# Mutations at the interface between a minibinder and bacterial thioredoxin

The starting design is a 93-residue minibinder that rests its first and third helices against bacterial thioredoxin, on a surface formed largely by loops. All structures and binding effects described here are computed, and none is measured.

Target sequence: MSVPHLTTADYEQKVGDYKKVDKWTFKGERPCLVDFYTTWCVYCKNLNPILDDLKKEFAGKVDFYKVDLDKEPKLEEAYNIRTVPTLLLCRADGSYKQMLGTVSKLELKKIIEKELL

Starting design: GLSEDRKFRILSLVQKFMYEVFSKLRKAGGEVDDEEIEKAVESALYIPFYKDKKIENFSEEEKKFILEHARISLKQYKEYLREKREEEEEEEQ

In silico complex, binder last:
């Protein structure tokens, strides 16, 4: 099953309150990775199969989500997204890390293991 | 051929440049003049690329890689605009 898409409302329920980025309260049961993308982003499409593979490999340990920034501009503004793909690595303790998504599958797998597990 | 590391670095710069261009157009209503967009795509060749605090020149192979990806991004942005316009027309009916 492919990585699910979140609206802003879904994001608030499953990830956290985007309006309080500096006083973040994580809502998820597990660490998660959120892929911020647009449909006109070439490399974002290349990332899709990588994320589908990793979703399977980390099933039950890390949740994966996607957000279309053209449909969810409040999230673009809240996280000051200045390029795509941008990944948000959300930890269970409420901290998070923002990174560029232009990485290989091997590199992203290592980052997930280090930062979220 | 290009190393995978250099290829990813160049792609990141091109993607950031195109995102900035298209985000400004998106906020201004999304209409594009084809000639202005082609000039913007070609200006991707002049994106500053630093190594050890020095600007590096792109090879001919790298220039082709940049233009190819910039033009693919433009094609996808135009398709996004077309789809968005169709959605708006359907909602107005």
């Amino acid at each position: 099953m492919s990585v699910p898409h979140l609206t802003t409302a879904d994001y608030e329920q499953k990830v956290g309150d985007y309006k309080k980025v500096d006083k973040w309260t994580f809502k998820g049961e597990r660490p998660c990775l959120v892929d911020f993308y647009t449909t006109w982003c070439v490399y974002c499409k290349n990332l899709n199969p990588i994320l589908d593979d990793l979703k399977k490999e980390f099933a039950g340990k890390v949740d994966f989500y996607k957000v279309d920034l053209d449909k969810e501009p409040k999230l673009e503004e809240a996280y000051n997204i200045r390029t795509v793909p941008t990944l948000l690595l959300c930890r269970a303790d409420g901290s998070y890390k923002q990174m560029l998504g232009t990485v290989s599958k091997l590199e992203l797998k290592k980052i997930i293991e280090k930062e979220l597990l | 051929g290009l190393s995978e590391d250099r290829k990813f670095r160049i792609l990141s710069l091109v993607q950031k440049f195109m995102y900035e261009v298209f985000s400004k157009l998106r906020k201004a209503g999304g209409e594009v003049d084809d000639e202005e967009i082609e000039k913007a795509v070609e200006s991707a060749l002049y994106i500053p690329f630093y190594k050890d605090k020095k600007i590096e020149n792109f090879s001919e192979e790298e220039k082709k890689f940049i233009l190819e990806h910039a033009r693919i991004s433009l094609k996808q942005y135009k398709e996004y605009l077309r789809e968005k316009r169709e959605e708006e027309e359907e909602e107005e009916q």

Along helix 1, the binder's Phe8 and Leu11 meet target Tyr43, while its Arg26 forms salt bridges with target Asp70 and Glu76. Four aromatic binder residues gather around target Trp40: Tyr19 and Phe22 from helix 1, and Tyr77 and Tyr80 from helix 3. Each candidate is made from and compared with the current lead, initially this design.

## Glutamine in place of Leu11

The first candidate puts a polar amide in helix 1, where Leu11 lies against target Tyr43. The ranking is essentially unchanged. Glutamine keeps that contact, suggesting that a polar side chain of similar size can serve here.

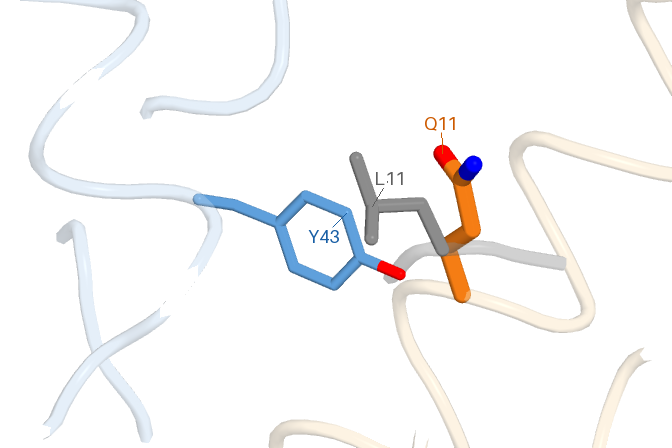
Glutamine (orange) in place of Leu11 (gray), with target Tyr43 (blue). Throughout, dashed lines are the polar contacts of just the one model drawn; the text follows the consensus of the predictions, so the two can differ.

## Tryptophan in place of Leu11

The same leucine beside target Tyr43 now gives way to tryptophan. This candidate ranks worse. Its placement on the target is uncertain, so crowding by the bulky indole is only a possible explanation.

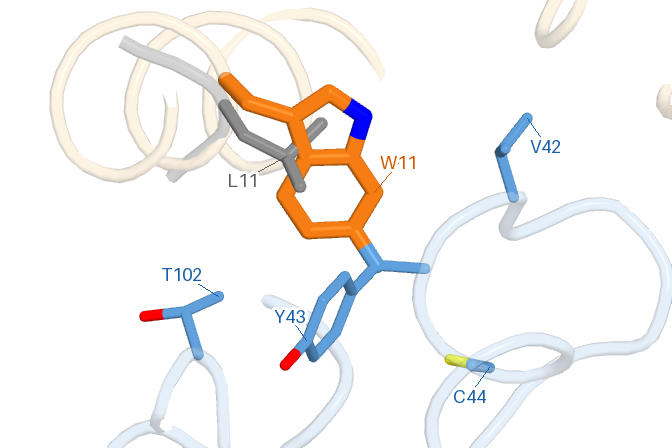
Tryptophan in place of Leu11, with target Val42, Tyr43 and Thr102.

## Lysine in place of Tyr19

Tyr19 of helix 1 touches target Trp40, Arg82, Thr83 and Val84 and hydrogen-bonds to target Glu76. Lysine here is expected to hurt. No reliable binding arrangement emerges, perhaps because a flexible, charged chain cannot fill the space of the ring.

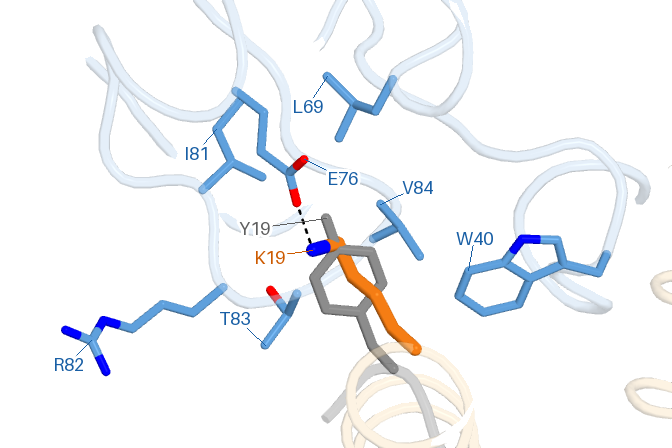
Lysine in place of Tyr19, with target Trp40, Glu76 and Arg82 to Val84.

## Arginine in place of Gln15

Gln15, in helix 1, only grazes target Cys41, Val42, Tyr43, Thr83 and Val84. With arginine, the design ranks worse. The model cannot place it with confidence, and the longer, charged side chain may simply lack room.

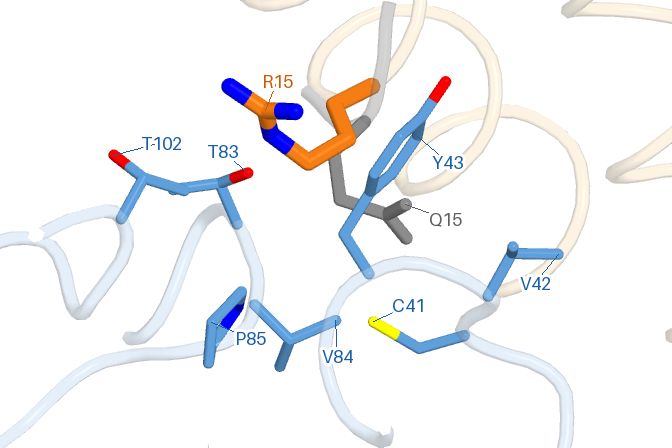
Arginine in place of Gln15, with target Cys41 to Tyr43, Thr83 and Val84.

## Isoleucine in place of Tyr80

On helix 3, isoleucine replaces a tyrosine that rests on target Trp40 and Asp70. The mutation is expected to hurt. The resulting complex is uncertain, but a short, branched side chain plausibly covers the target's indole less well than a ring.

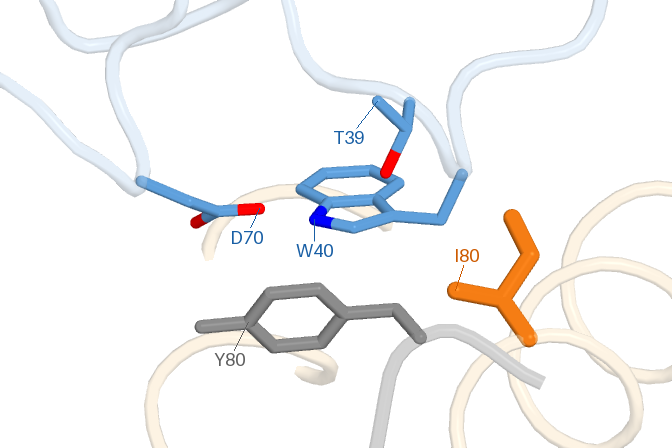
Isoleucine in place of Tyr80, with target Thr39, Trp40 and Asp70.

## Valine in place of Phe8

Phe8, early in helix 1, contacts target Tyr43 and Ser104. Valine leaves the ranking about level, and the starting design remains the current lead. The smaller residue meets target Thr102 instead, which may offset the lost contacts.

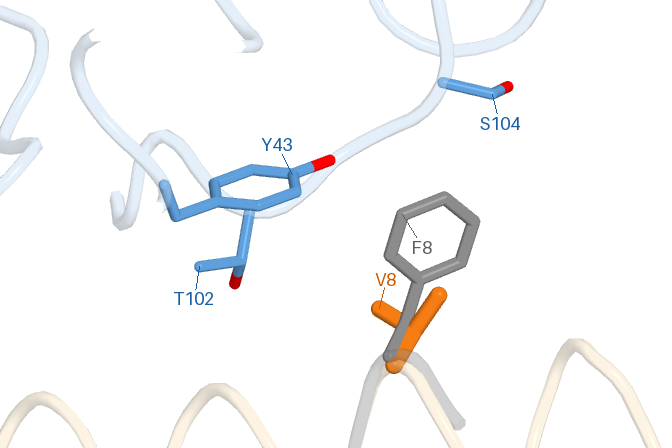
Valine in place of Phe8, with target Tyr43, Thr102 and Ser104.

## Glutamate in place of Ile72

This mutation introduces a negative charge into helix 3, where Ile72 touches target Val42. The candidate ranks far better and becomes the current lead. Glu72 still contacts Val42, and the binder's His69 now does too.

These contacts hardly explain so large a gain. Glutamate may preserve packing through its methylene groups while presenting a tip better suited to water. It may also complement the charge of target Lys45, although no salt bridge is seen.

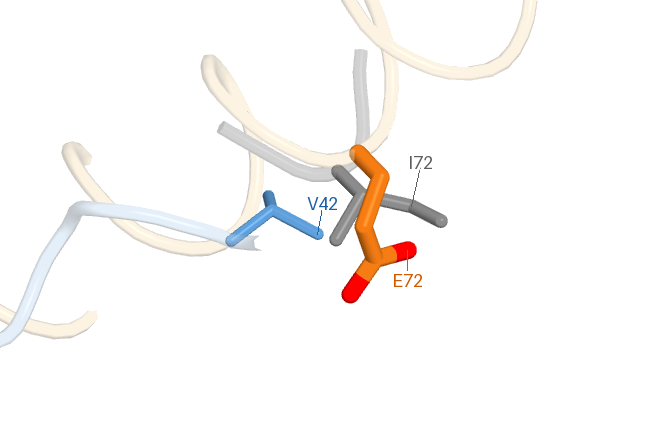
Glutamate in place of Ile72, with target Val42.

## Isoleucine in place of Phe8

With Glu72 carried forward, the binder's Phe8 reaches target Tyr43, Thr102, Val103 and Ser104. Isoleucine at this position ranks worse. It retains only Thr102. Binder Ser12 gains a hydrogen bond to that threonine, but binder Leu11 loses contact with it, and binder Gln15 loses a hydrogen bond that the current lead makes to the target's Val84 backbone. The lost reach seems to unsettle neighbouring contacts.

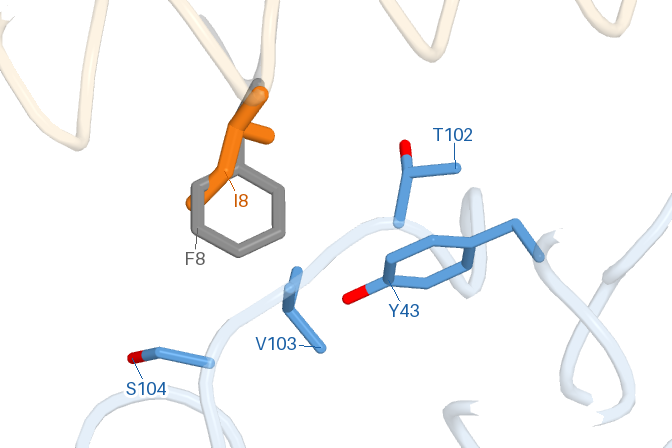
Isoleucine in place of Phe8, with target Tyr43 and Thr102 to Ser104.

## Leucine in place of Phe8

Leucine next replaces the ring that spans those four target residues. The predicted effect is neutral. Leu8 keeps target Tyr43, Val103 and Ser104, though neither it nor binder Leu11 holds target Thr102. Branching farther from the backbone probably lets leucine mimic phenylalanine better than isoleucine does. Valine's earlier tolerance was in a design where Phe8 touched less.

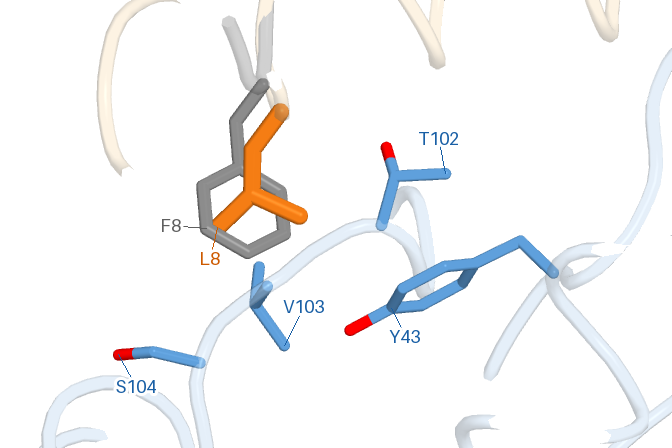
Leucine in place of Phe8, with target Tyr43 and Thr102 to Ser104.

## Phenylalanine in place of Tyr80

Here the binder's ring against target Trp40 and Asp70 loses its hydroxyl. The candidate ranks about the same. Both contacts persist, which, together with the isoleucine result at this position, suggests that the ring is the useful part.

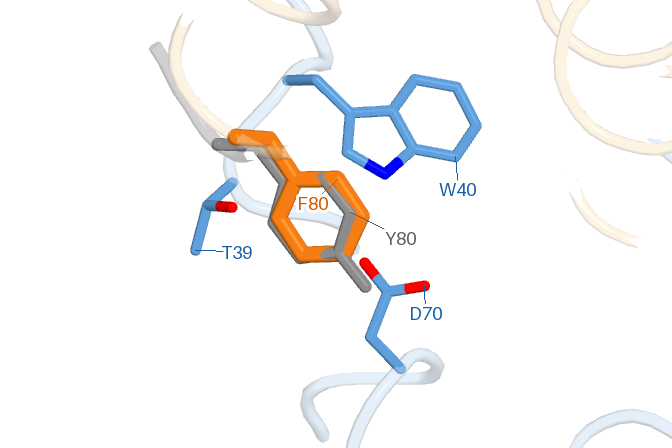
Phenylalanine in place of Tyr80, with target Thr39, Trp40 and Asp70.

## Asparagine in place of Lys16

Lys16 of helix 1 lies against target Thr83 and hydrogen-bonds to it through its own backbone. Shortening it to asparagine is expected to hurt. Both interactions survive, binder Gln15 adds a backbone hydrogen bond to Thr83, and binder Ser12 trades packing for a hydrogen bond at target Thr102. The contacts do not explain the decline, though asparagine's low helix propensity might.

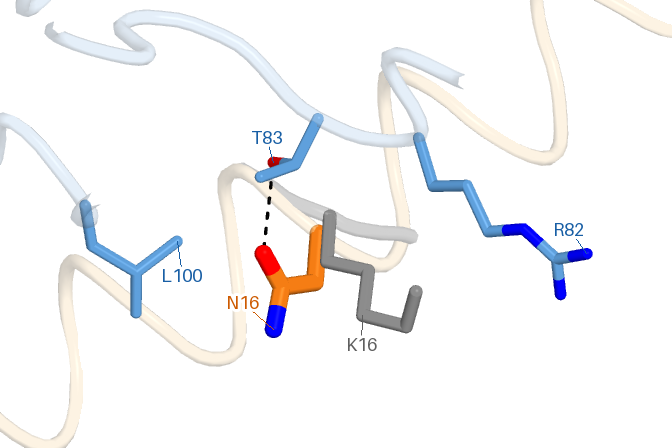
Asparagine in place of Lys16, with target Arg82, Thr83 and Leu100.

## Leucine in place of Phe22

Phe22 presents an aromatic ring from helix 1 to target Trp40. Exchanging it for leucine makes little difference to the ranking. The contact remains, so an aliphatic hydrophobic group appears sufficient.

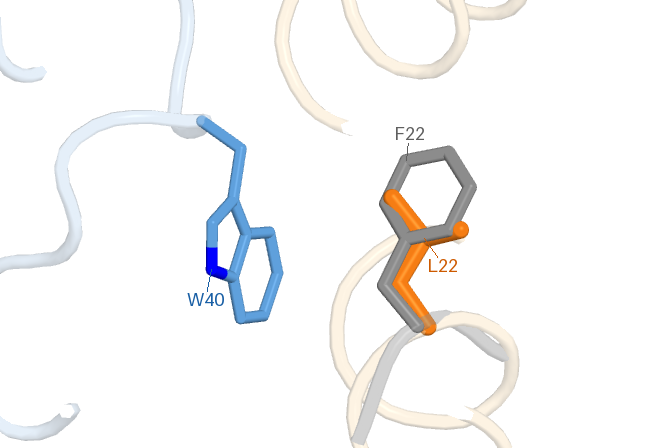
Leucine in place of Phe22, with target Trp40.

## Glutamate in place of Tyr19

Glutamate replaces the tyrosine that sits among target Trp40, Arg82, Thr83 and Val84 and bonds to target Glu76. The design ranks far worse. No dependable complex is predicted. Losing the ring probably costs packing, as with lysine, and a carboxylate near Glu76 may add repulsion.

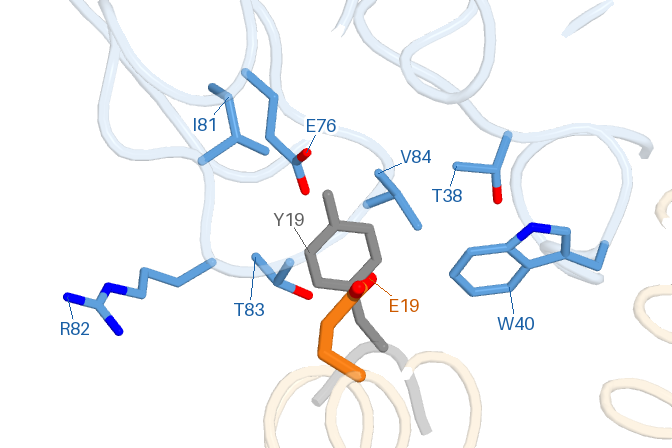
Glutamate in place of Tyr19, laid onto the current lead's pose, with target Trp40, Glu76 and Arg82 to Val84.

## Histidine in place of Glu4

Near the start of helix 1, Glu4 only brushes target Ser104. Histidine is expected neither to help nor to hurt. It is equally peripheral, which probably explains the result, although binder Ser12 switches from packing to hydrogen bonding at target Thr102.

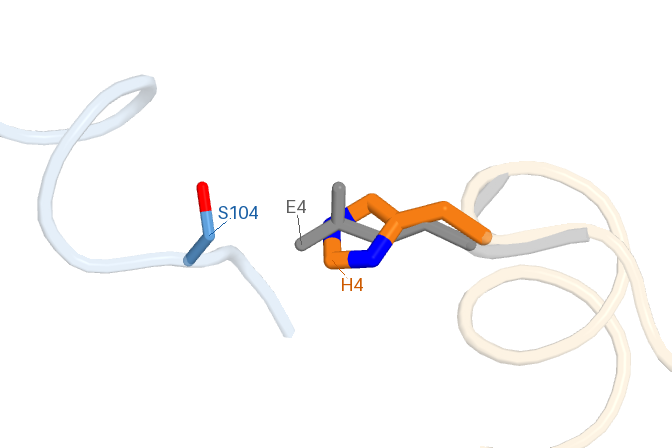
Histidine in place of Glu4, with target Ser104.

## Tyrosine in place of His69

His69 of helix 3 touches target Val42 in the current lead. With tyrosine there, the candidate ranks better and becomes the current lead, retaining Glu72. Tyr69 contacts both target Val42 and Tyr43 and hydrogen-bonds to the Tyr43 backbone, so its longer reach plausibly anchors helix 3 more fully.

The gain comes despite losses in helix 1, where Gln15 stops touching target Tyr43 and Lys16 loses its backbone hydrogen bond to target Thr83. Binder Ser12 exchanges packing for a hydrogen bond to target Thr102.

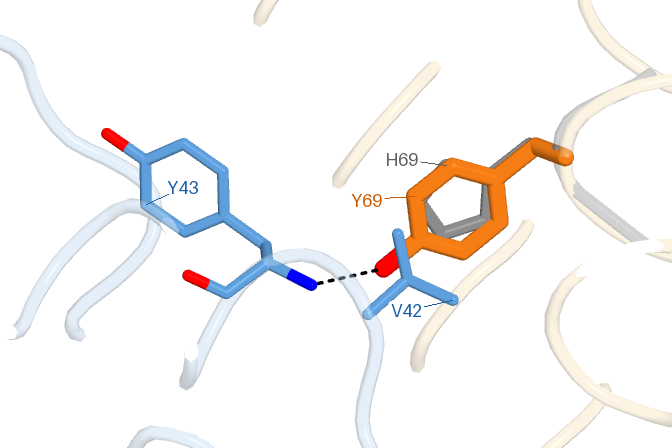
Tyrosine in place of His69, with target Val42 and Tyr43.

## Asparagine in place of Phe22

In the design carrying Tyr69 and Glu72, a small amide replaces the helix 1 ring beside target Trp40. This mutation is expected to hurt. Asn22 still touches the tryptophan, but since leucine is tolerated, the position probably needs a hydrophobic, helix-friendly residue.

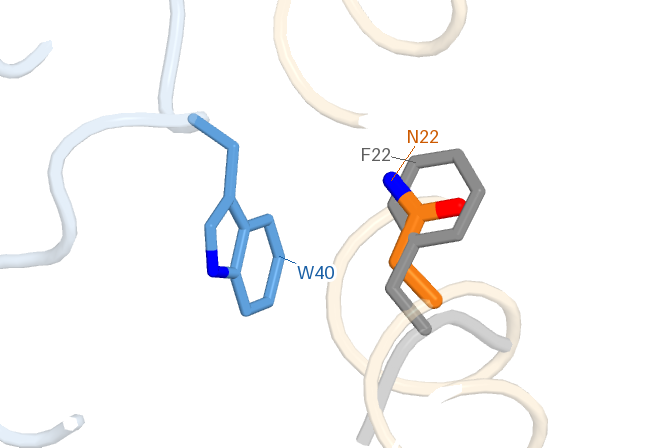
Asparagine in place of Phe22, with target Trp40.

## Phenylalanine in place of Tyr77

Tyr77 meets target Trp40 from helix 3. Removing its hydroxyl leaves the ranking much as it is. Phenylalanine holds the same contact, implying that the hydroxyl contributes little.

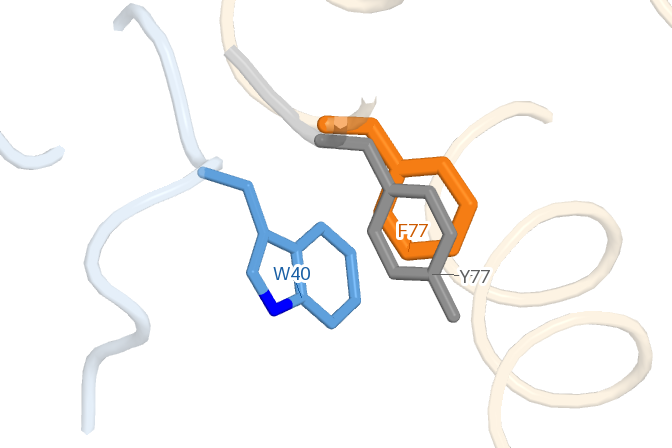
Phenylalanine in place of Tyr77, with target Trp40.

## Asparagine in place of Ser73

Ser73 of helix 3 makes only glancing contact with target Trp40 and Val42. The asparagine candidate ranks worse. Yet Asn73 packs against Val42 and hydrogen-bonds to its backbone, and binder Lys16 regains its backbone bond to target Thr83. Binder Leu11, however, loses target Thr102. The contacts offer no clear explanation, although the larger residue may shift the binder or strain its helix.

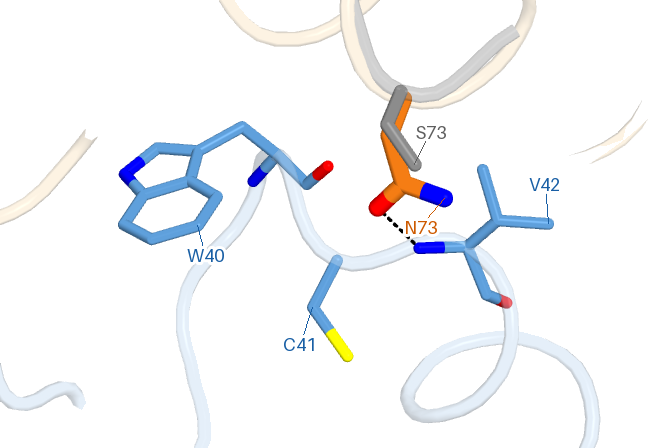
Asparagine in place of Ser73, with target Trp40, Cys41 and Val42.

## Asparagine in place of Gln76

The binder's Gln76, in helix 3, touches target Trp40, Val42 and Lys45 and hydrogen-bonds to that lysine. Asparagine, one methylene shorter, ranks about equally. It retains only Trp40, but a new hydrogen bond to that residue's backbone may compensate.

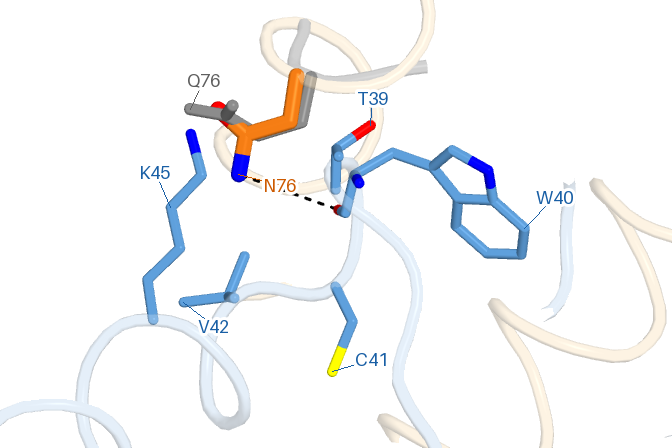
Asparagine in place of Gln76, with target Trp40, Val42 and Lys45.

## The final design and what the target favors

The best design carries glutamate in place of Ile72 and tyrosine in place of His69. It ranks far better than the starting design, and its interface is predicted with confidence.

Final design: GLSEDRKFRILSLVQKFMYEVFSKLRKAGGEVDDEEIEKAVESALYIPFYKDKKIENFSEEEKKFILEYARESLKQYKEYLREKREEEEEEEQ

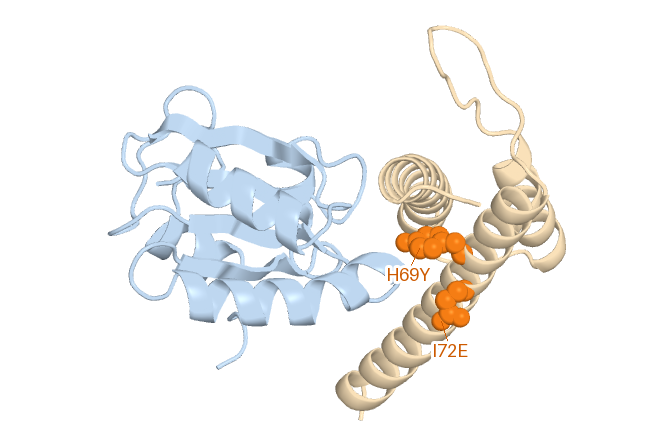
The final complex, with the target pale blue, the binder pale orange, and binder Tyr69 and Glu72 as orange spheres.

The predictions favor a binder that surrounds target Trp40 with hydrophobic side chains: tyrosine at binder position 19, where it also bonds to target Glu76, phenylalanine or leucine at 22, and tyrosine or phenylalanine at 77 and 80. Beside target Val42, they favor glutamate at binder position 72 and a tyrosine at 69 that reaches the target's Tyr43 backbone. In helix 1, phenylalanine or leucine suits position 8, leucine or glutamine suits 11, and Gln15 and Lys16 are worth keeping. The salt bridges of binder Arg26 persist, though no mutation tests them.

The predictions disfavor charged replacements for the binder's Tyr19, tryptophan at 11, arginine at 15, isoleucine at 8 or 80, and asparagine at 16, 22 or 73. Those asparagines all keep or add contacts, so an extra hydrogen bond alone is no reason to expect tighter binding.